The target was a DUF4254 domain-containing protein from Nocardia: MSVAMMNEQPLFPNAEHLRRAFRGDAVALPLPGLADAASAMISVHHQRREALQQLHAPDALSANALRQAVREFTAAEAQLTTLATAIDQSVVRVLRSRPHVAGVWHTETVGSIVSRLAELWLNYLDSQTHEDAYRVARISDAYNCLVAELTTGRRLPPDM

The starting binder was an antibody Fv: VH: EVQLVQSGAEVKKPGSSVKVSCKASGYTFTFLGISWVRQAPGQGLEWMGEIDTVLGAIYYAQKFQGRVTITADESTSTAYMELSSLRSEDTAVYYCAREDMKGAIRLDYWGQGTLVTVSS VL: NFMLTQPHSVSESPGKTVTISCTRSSGSIGDYSVQWYQQRPGSAPTTVIYRNDQRPSGVPDRFSGSIDSSSNSASLTISGLKTEDEADYYCQSSGDDGLTYVFGGGTKLTVL

Modelled complex:
Amino acid sequence: MSVAMMNEQPLFPNAEHLRRAFRGDAVALPLPGLADAASAMISVHHQRREALQQLHAPDALSANALRQAVREFTAAEAQLTTLATAIDQSVVRVLRSRPHVAGVWHTETVGSIVSRLAELWLNYLDSQTHEDAYRVARISDAYNCLVAELTTGRRLPPDM
Amino acid sequence: EVQLVQSGAEVKKPGSSVKVSCKASGYTFTFLGISWVRQAPGQGLEWMGEIDTVLGAIYYAQKFQGRVTITADESTSTAYMELSSLRSEDTAVYYCAREDMKGAIRLDYWGQGTLVTVSS
Amino acid sequence: NFMLTQPHSVSESPGKTVTISCTRSSGSIGDYSVQWYQQRPGSAPTTVIYRNDQRPSGVPDRFSGSIDSSSNSASLTISGLKTEDEADYYCQSSGDDGLTYVFGGGTKLTVL
């Protein structure tokens, strides 16, 4: 459905574009760094989950294997922060070039929502339960709403 | 085993509508995309649209926008494609195909096809 | 509006190599992943290449895919041709919105 007041290209990918990036597809979208970072988040979340699983069963590991699992978990956490920050920096660059009221509300950042979507996507692929599918759908809606608000907030009165 | 079983062949008159069903089994229907692809006799494949059952989002090829309606019924694990204002050029085999979420393989499982013949 | 253009037919002898091209008429071939499908008569298509150059499990390694930015095209290469490779082959990519799909016109491969 086209928006009658819009002739501009979308500023952000939607959740379907992100899910295609998570699957490893080439995706030429607005904010191409966002799609690249989103795709990278999948492998980092996988690494984080693998390391965490090893830490939950420490009696089955040698001391060296346990230390390696801690290093992998810590590296994954740091990398996710780096990727989320890169996404947020790209968002800020796009929004600073335009009039805005962004940041009036205390909302989750774009980078953090994308990271959460990636995590929930992996949880669903592993469990294949209705509950996990529903969680992906809800966070996808939240992402789409956030990016729509960021886009339209530059064009609508502040009373929104 | 993943299976997509489609409804049977149909013969239709120009100007009428057809609704083809695609029943999925062997996986959780709620979280997968179903695409519809047609193939006219002796011709190539033509993508018509898809429904994303997770988000409820529907995407149509521009050529079919306004004539095609894709829906899904989660309780019966069935997707539907309805094509209206049929013409003789719509005579084709209509396939449903599943989007692969895990391996990024596009359209990894296909239904057996449904022949729709439009003739006066 | 863009097209994916394939040769109508190609033929080659058993044991030889054939390459089927898929040229994108507008936009860049590298912007969206290219898939390749094989369709035998009377059957639904099956995937032989996804994401430009990846093979699904069970597809022999004599099938390979590539893209070439300079000609704005993708290629399916089948080496060591066997008579069982005789089929129609379709490339597929995404439209400029990243959400819709487009198929190439198809190539009939004959193994003589």

Numbering is sequential along each chain. Binder residues carry the prefix VH or VL, and unprefixed residues belong to the target.

The site comprised a charged helix bearing Glu16, Arg19, Arg20 and Arg23, the following loop from Gly24 to Ala28, and a largely helical, more hydrophobic patch between Trp121 and Ser140. Initially, VH Glu50, VH Asp52 and VH Glu99 formed salt bridges with Arg20, Arg19 and Arg23, respectively. VL hydrogen-bonded to the helix and loop, while VH packed against the patch. All structures were computer models, and the effects on binding were predicted from them, not measured.

The first step, VH Gly33Glu in CDR-H1, increased predicted affinity. The glycine had made no consistent contact, whereas the glutamate formed salt bridges with Arg19 and Arg23. These apparently outweighed its proximity to Glu16 and the loss of VH Leu55 packing against Arg19 and Ser140. The variant became the incumbent, the best design so far and the basis for the next comparison.

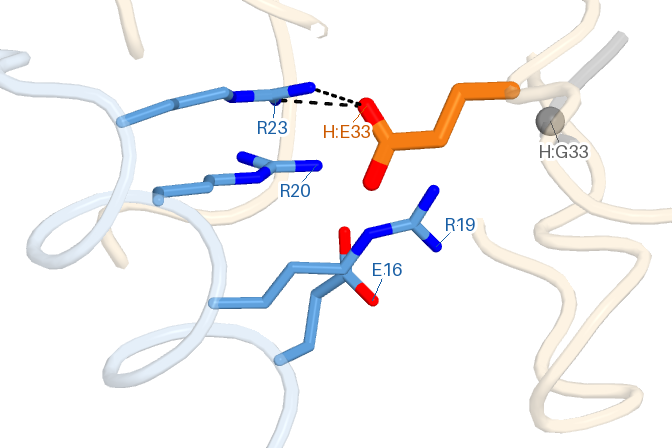
VH Gly33Glu is shown with Glu16, Arg19, Arg20 and Arg23, with the old residue gray, the new orange and the target's blue. Here and below, any dashes link polar atoms that lie close in one sampled model; the text goes by what most predictions agree on, which may be fewer bonds.

VH Phe31Leu + VL Ser33Phe brought a large predicted loss. In the incumbent, VH Phe31 had rested against Tyr124, and VL Ser33 in CDR-L1 had hydrogen-bonded to the Ala26 backbone. The variant could not be placed reliably on the target, so its contacts were unknown and neither replacement could be singled out.

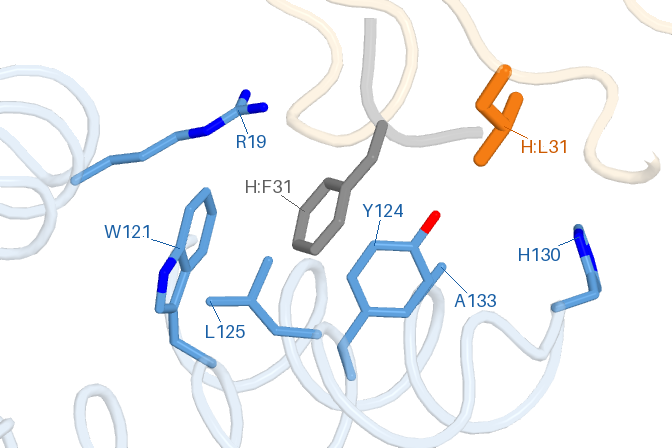
VH Phe31Leu is laid onto the earlier pose, with Tyr124 and Ala133 among the residues drawn.

The calculation disfavored VH Ala104Leu + VL Ser33Asp. In CDR-H3, the alanine had grazed Arg23 and Asp25, and the leucine grazed only Arg23. The new aspartate kept the bond to the Ala26 backbone and packed against the loop, but close to the like charge of Asp25. This step alone could not distinguish a cost of bulk from one of charge.

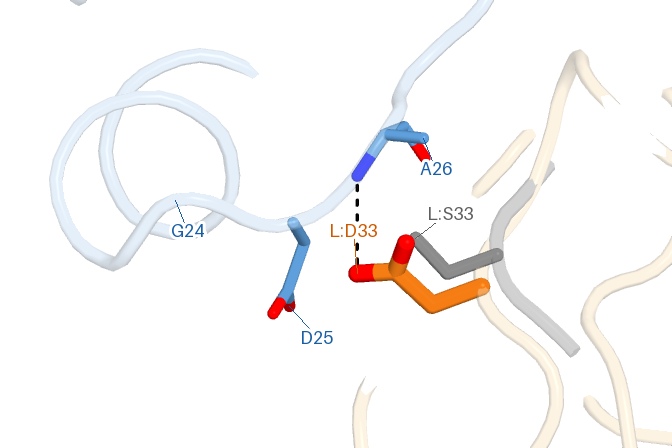
VL Ser33Asp appears beside Gly24, Asp25 and Ala26.

VH Phe29Gln in CDR-H1 was predicted to be tolerated, without displacing the incumbent. The phenylalanine had no stable contact and the glutamine only brushed Gln128, consistent with a peripheral position. Elsewhere, VH Leu55 regained its packing against Arg19.

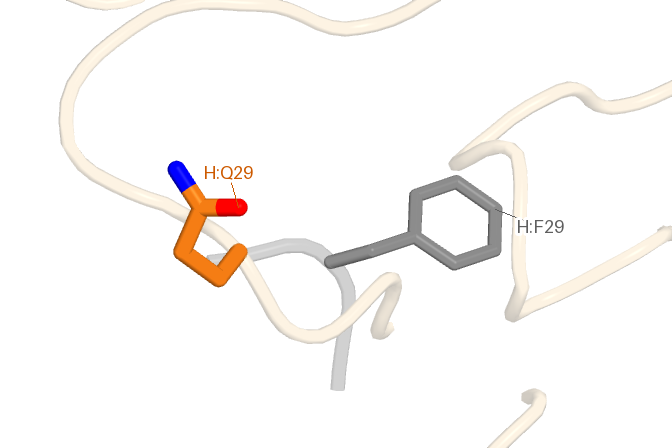
VH Phe29Gln is shown with the old binder laid onto the new pose.

For VH Phe29Gln + VH Arg106Ile, the predicted effect was positive, and both were carried forward. VH Arg106 in CDR-H3 had formed a salt bridge with Asp25 but lay near Arg20 and Arg23; the isoleucine touched Arg23 and Asp25 only lightly. VH Gln29 now packed against Gln128 and VL Tyr101 gained a hydrogen bond to Arg23, although VH Phe31 lost its packing against Tyr124. Since the glutamine alone had been neutral, the comparison pointed to removal of the arginine, whose repulsion probably cost more than its salt bridge returned.

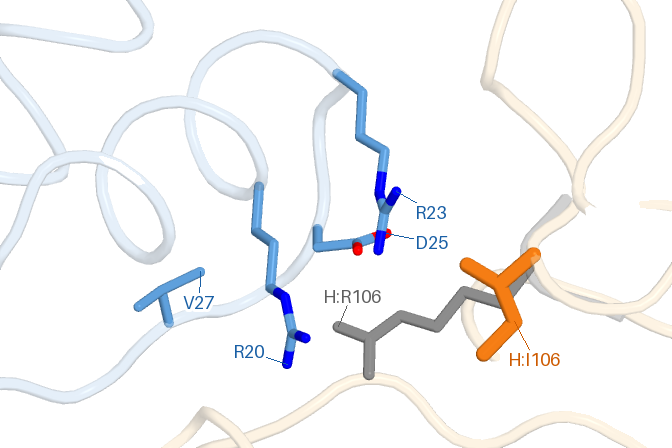
VH Arg106Ile is drawn with Arg20, Arg23, Asp25 and Val27.

VH Met101Val + VH Ala104Gly, both in CDR-H3, gave a predicted gain and entered the incumbent. The methionine's backbone hydrogen bond to Gln128 gave way to faint valine contacts with Tyr124 and Leu125. The glycine just reached Arg23, where the alanine had by then no regular contact. New packing arose between VH Glu99 and Arg23 and between VH Lys102 and Gln128, suggesting that the trimmed loop seated its other residues better. The credit belonged to the pair.

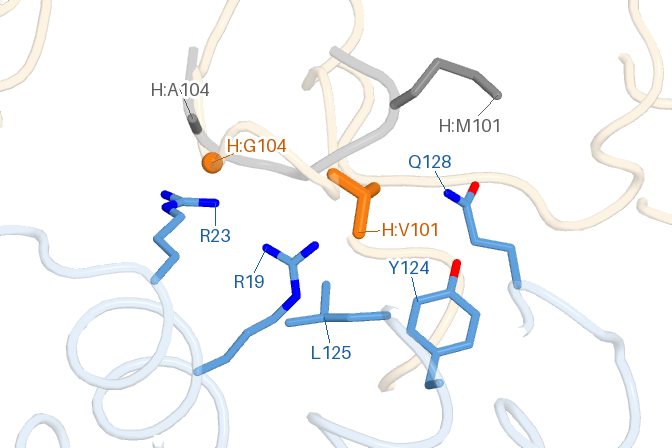
VH Met101Val + VH Ala104Gly is shown with Arg23, Tyr124, Leu125 and Gln128.

With VL Ser33Tyr + VL Arg51Asn, predicted affinity decreased sharply. The tyrosine lay against Gly24 and Asp25 and bonded to Asp25 through its backbone, but the serine's hydrogen bonds to Ala26 were gone. In CDR-L2, the arginine had bonded to the Arg23 backbone and packed against Gly24, and the asparagine did neither. VH Val101 gained contact with Trp121 as VH Lys102 lost Gln128. Backbone hydrogen bonds demand precise geometry, and their disruption plausibly explained the loss.

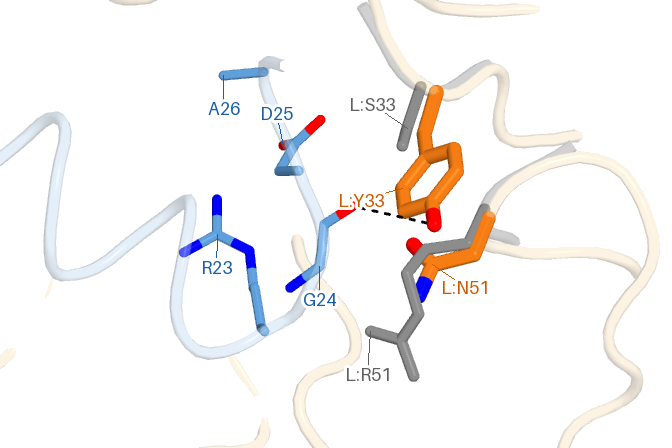
VL Ser33Tyr + VL Arg51Asn appears with the segment from Arg23 to Ala26.

VH Thr28Asp in CDR-H1 left predicted affinity essentially unchanged and was not retained. Both residues merely skimmed Gln128, so the added charge found no partner.

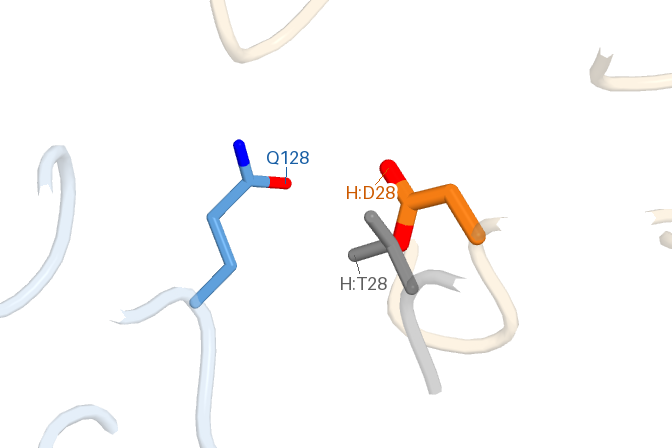
VH Thr28Asp is drawn with Gln128.

VL Arg51Ile + VL Gly98Asp was predicted to be severely damaging. No dependable model of the complex emerged, leaving the cause uncertain. Isoleucine cannot reproduce the arginine's side-chain bond to the Arg23 backbone. VL Gly98 in CDR-L3 had bonded to Arg20 through its own backbone, perhaps in a conformation less accessible to aspartate.

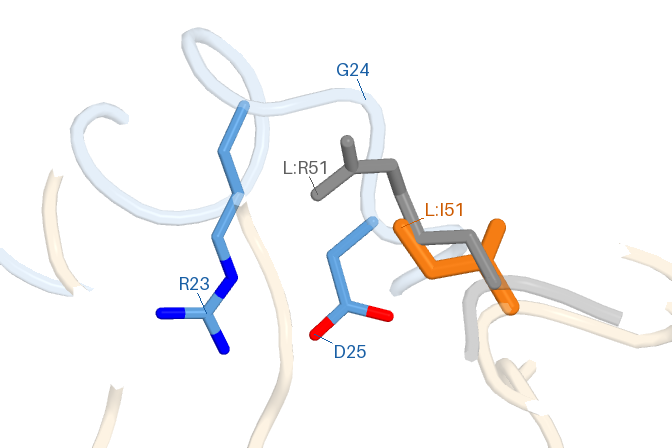
VL Arg51Ile is shown with Arg23, Gly24 and Asp25.

The calculation was indifferent to VH Thr30Ala + VH Lys102Arg, and the incumbent stood. In CDR-H1, the threonine's hydrogen bond to the Gln128 backbone was exchanged for alanine packing against His130. The arginine kept the lysine's contact with Gln128 and added bonds to the backbones of Leu125 and Asp126. Gains and losses may have cancelled.

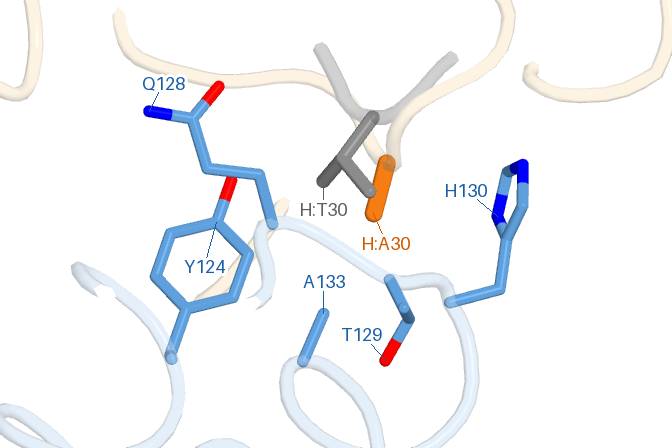
VH Thr30Ala appears with Tyr124, Gln128 and His130.

VH Leu55Tyr + VL Arg51Lys had a neutral predicted effect and was set aside. The tyrosine, in CDR-H2, retained the leucine's packing against Ala15, Glu16 and Arg19 and extended it to Val136 and Ser140, with no evident return. The lysine preserved the arginine's contacts with the Arg23 backbone and Gly24, suggesting that another long, basic hydrogen-bond donor could serve there.

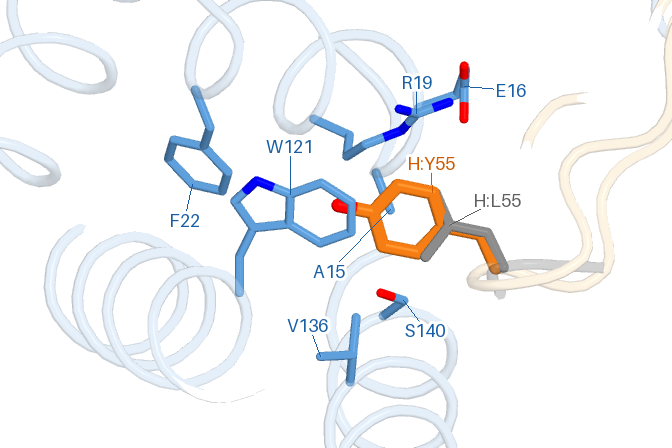
VH Leu55Tyr is drawn with Ala15, Glu16, Arg19, Val136 and Ser140.

VH Thr30Ile + VH Val101Trp produced neither a predicted gain nor a loss, so the incumbent remained. The isoleucine packed against Tyr124 and Gln128, and the tryptophan replaced the valine's glancing contacts with packing against Leu125 and Gln128. The threonine's hydrogen bond and the contact between VH Lys102 and Gln128 disappeared, possibly offsetting the added surface.

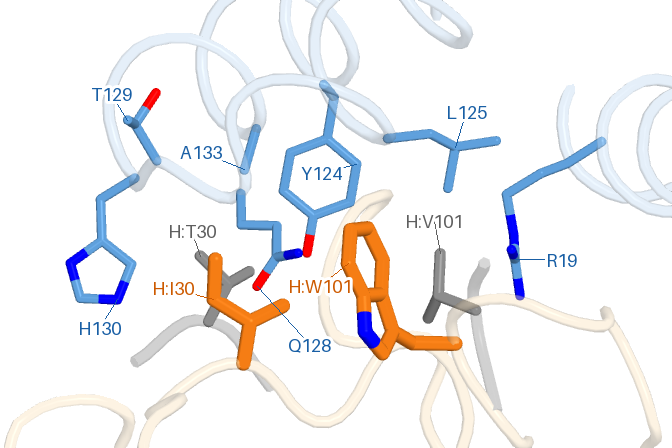
VH Thr30Ile + VH Val101Trp is shown with Tyr124, Leu125 and Gln128.

The predicted effect of VH Glu50Arg + VL Ser33Arg was negative. The charge reversal in CDR-H2 traded a salt bridge with Arg20 for one with Glu16 and placed a cation beside Arg19 and Arg20. VL Arg33 packed along the loop but bonded to the backbone of Gly24 instead of Ala26, and VL Leu99 lost its backbone bond to Arg20. Repulsion, altered hydrogen bonding or both could have been responsible.

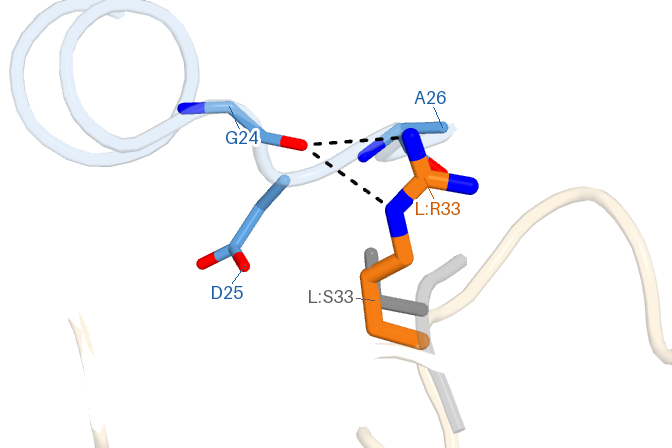
VL Ser33Arg appears with Gly24, Asp25 and Ala26.

VL Gly30Leu in CDR-L1 made no appreciable difference to predicted affinity and was not kept. Like the glycine, the leucine scarcely reached Ala26, so its bulk seemingly went unused.

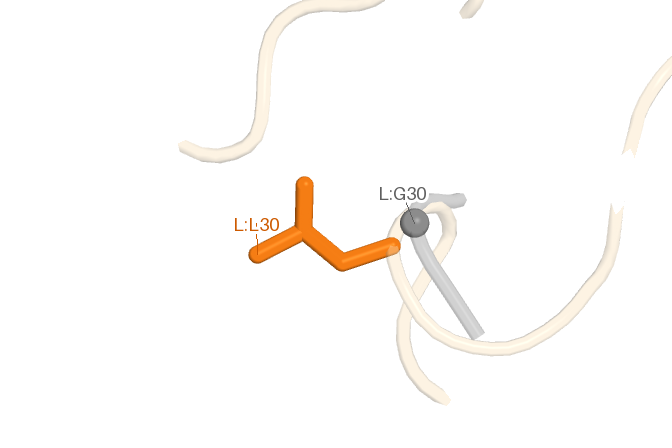
VL Gly30Leu is shown with no target residue near enough to draw.

VH Glu50Asp + VL Ser94Asp was predicted to be tolerated, leaving the incumbent in place. The shorter VH acid kept the salt bridge with Arg20 and no longer lay close to Glu16. In CDR-L3, the serine had grazed Arg20, and the aspartate made only marginal contact with Arg20 and Ala26. VL Tyr32 lost its packing against Val27. Charge appeared to matter more than length at VH position 50.

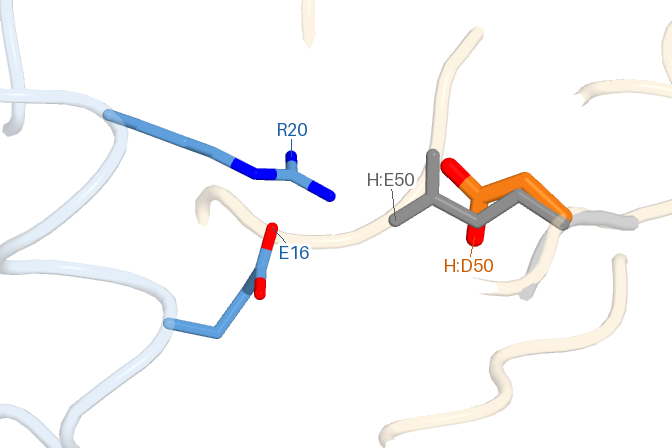
VH Glu50Asp is drawn with Glu16 and Arg20.

VL Ser33Asp alone was neither favored nor disfavored by the calculation and was not adopted. The aspartate kept a bond to the Ala26 backbone and added loop packing, but lost the serine's backbone-to-backbone bond and sat near Asp25. VL Arg51 gained a bond to the Gly24 backbone while approaching the like charge of Arg23. This cast suspicion on VH Ala104Leu in the earlier pairing, although the incumbent had since changed.

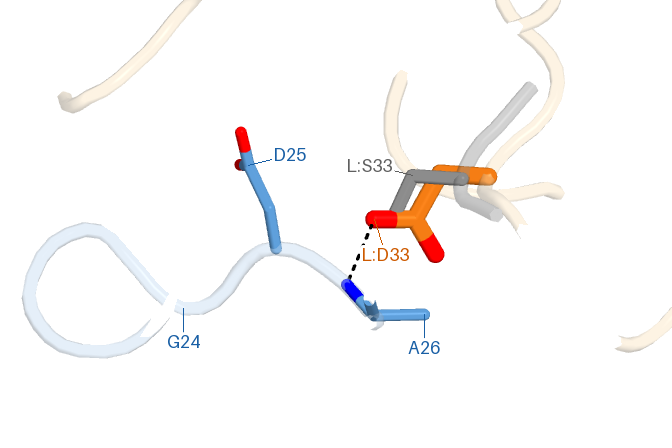
VL Ser33Asp is shown with Gly24, Asp25 and Ala26.

The best design overall carried VH Phe29Gln + VH Gly33Glu + VH Met101Val + VH Ala104Gly + VH Arg106Ile, with VL unchanged. Its interface was modelled with confidence, and its predicted gain over the start was large.

Its sequence was: VH: EVQLVQSGAEVKKPGSSVKVSCKASGYTQTFLEISWVRQAPGQGLEWMGEIDTVLGAIYYAQKFQGRVTITADESTSTAYMELSSLRSEDTAVYYCAREDVKGGIILDYWGQGTLVTVSS VL: NFMLTQPHSVSESPGKTVTISCTRSSGSIGDYSVQWYQQRPGSAPTTVIYRNDQRPSGVPDRFSGSIDSSSNSASLTISGLKTEDEADYYCQSSGDDGLTYVFGGGTKLTVL

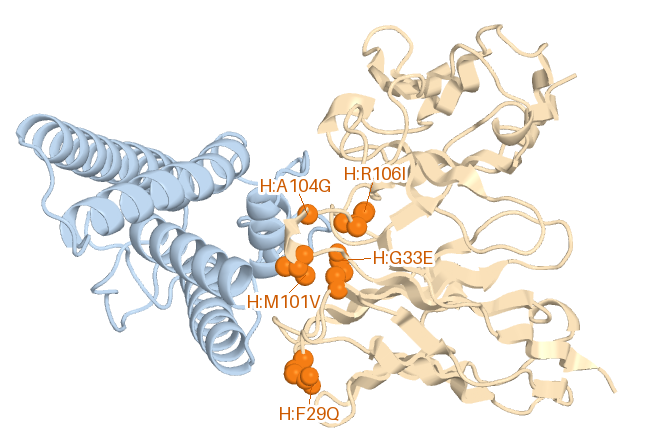
The whole complex shows the target in pale blue, the binder in pale orange and the side chains changed from the start as orange spheres.

The predictions favored, above all, an acidic surface facing the target's arginines. In the best design, VH Glu33, VH Glu50, VH Asp52 and VH Glu99 shared Arg19, Arg20 and Arg23 among them. An uncharged residue was preferred to arginine at VH position 106, even at the price of a salt bridge. Small residues at VH positions 101 and 104 were favored together, and VH Val54 and VH Leu55 supplied nonpolar packing. Variants with larger aromatics at VH position 55 or 101 offered no predicted advantage.

In VL, the predictions favored preserving hydrogen bonds that involved the backbone: a small polar residue at VL position 33 for Ala26, arginine or lysine at VL position 51 for Arg23, and an undisturbed VL Gly98 and VL Leu99 beside Arg20. The features to avoid, inferred mostly from paired replacements, were bulk at VL position 33, a short or nonpolar side chain at VL position 51, and positive VH side chains directed into the arginine cluster.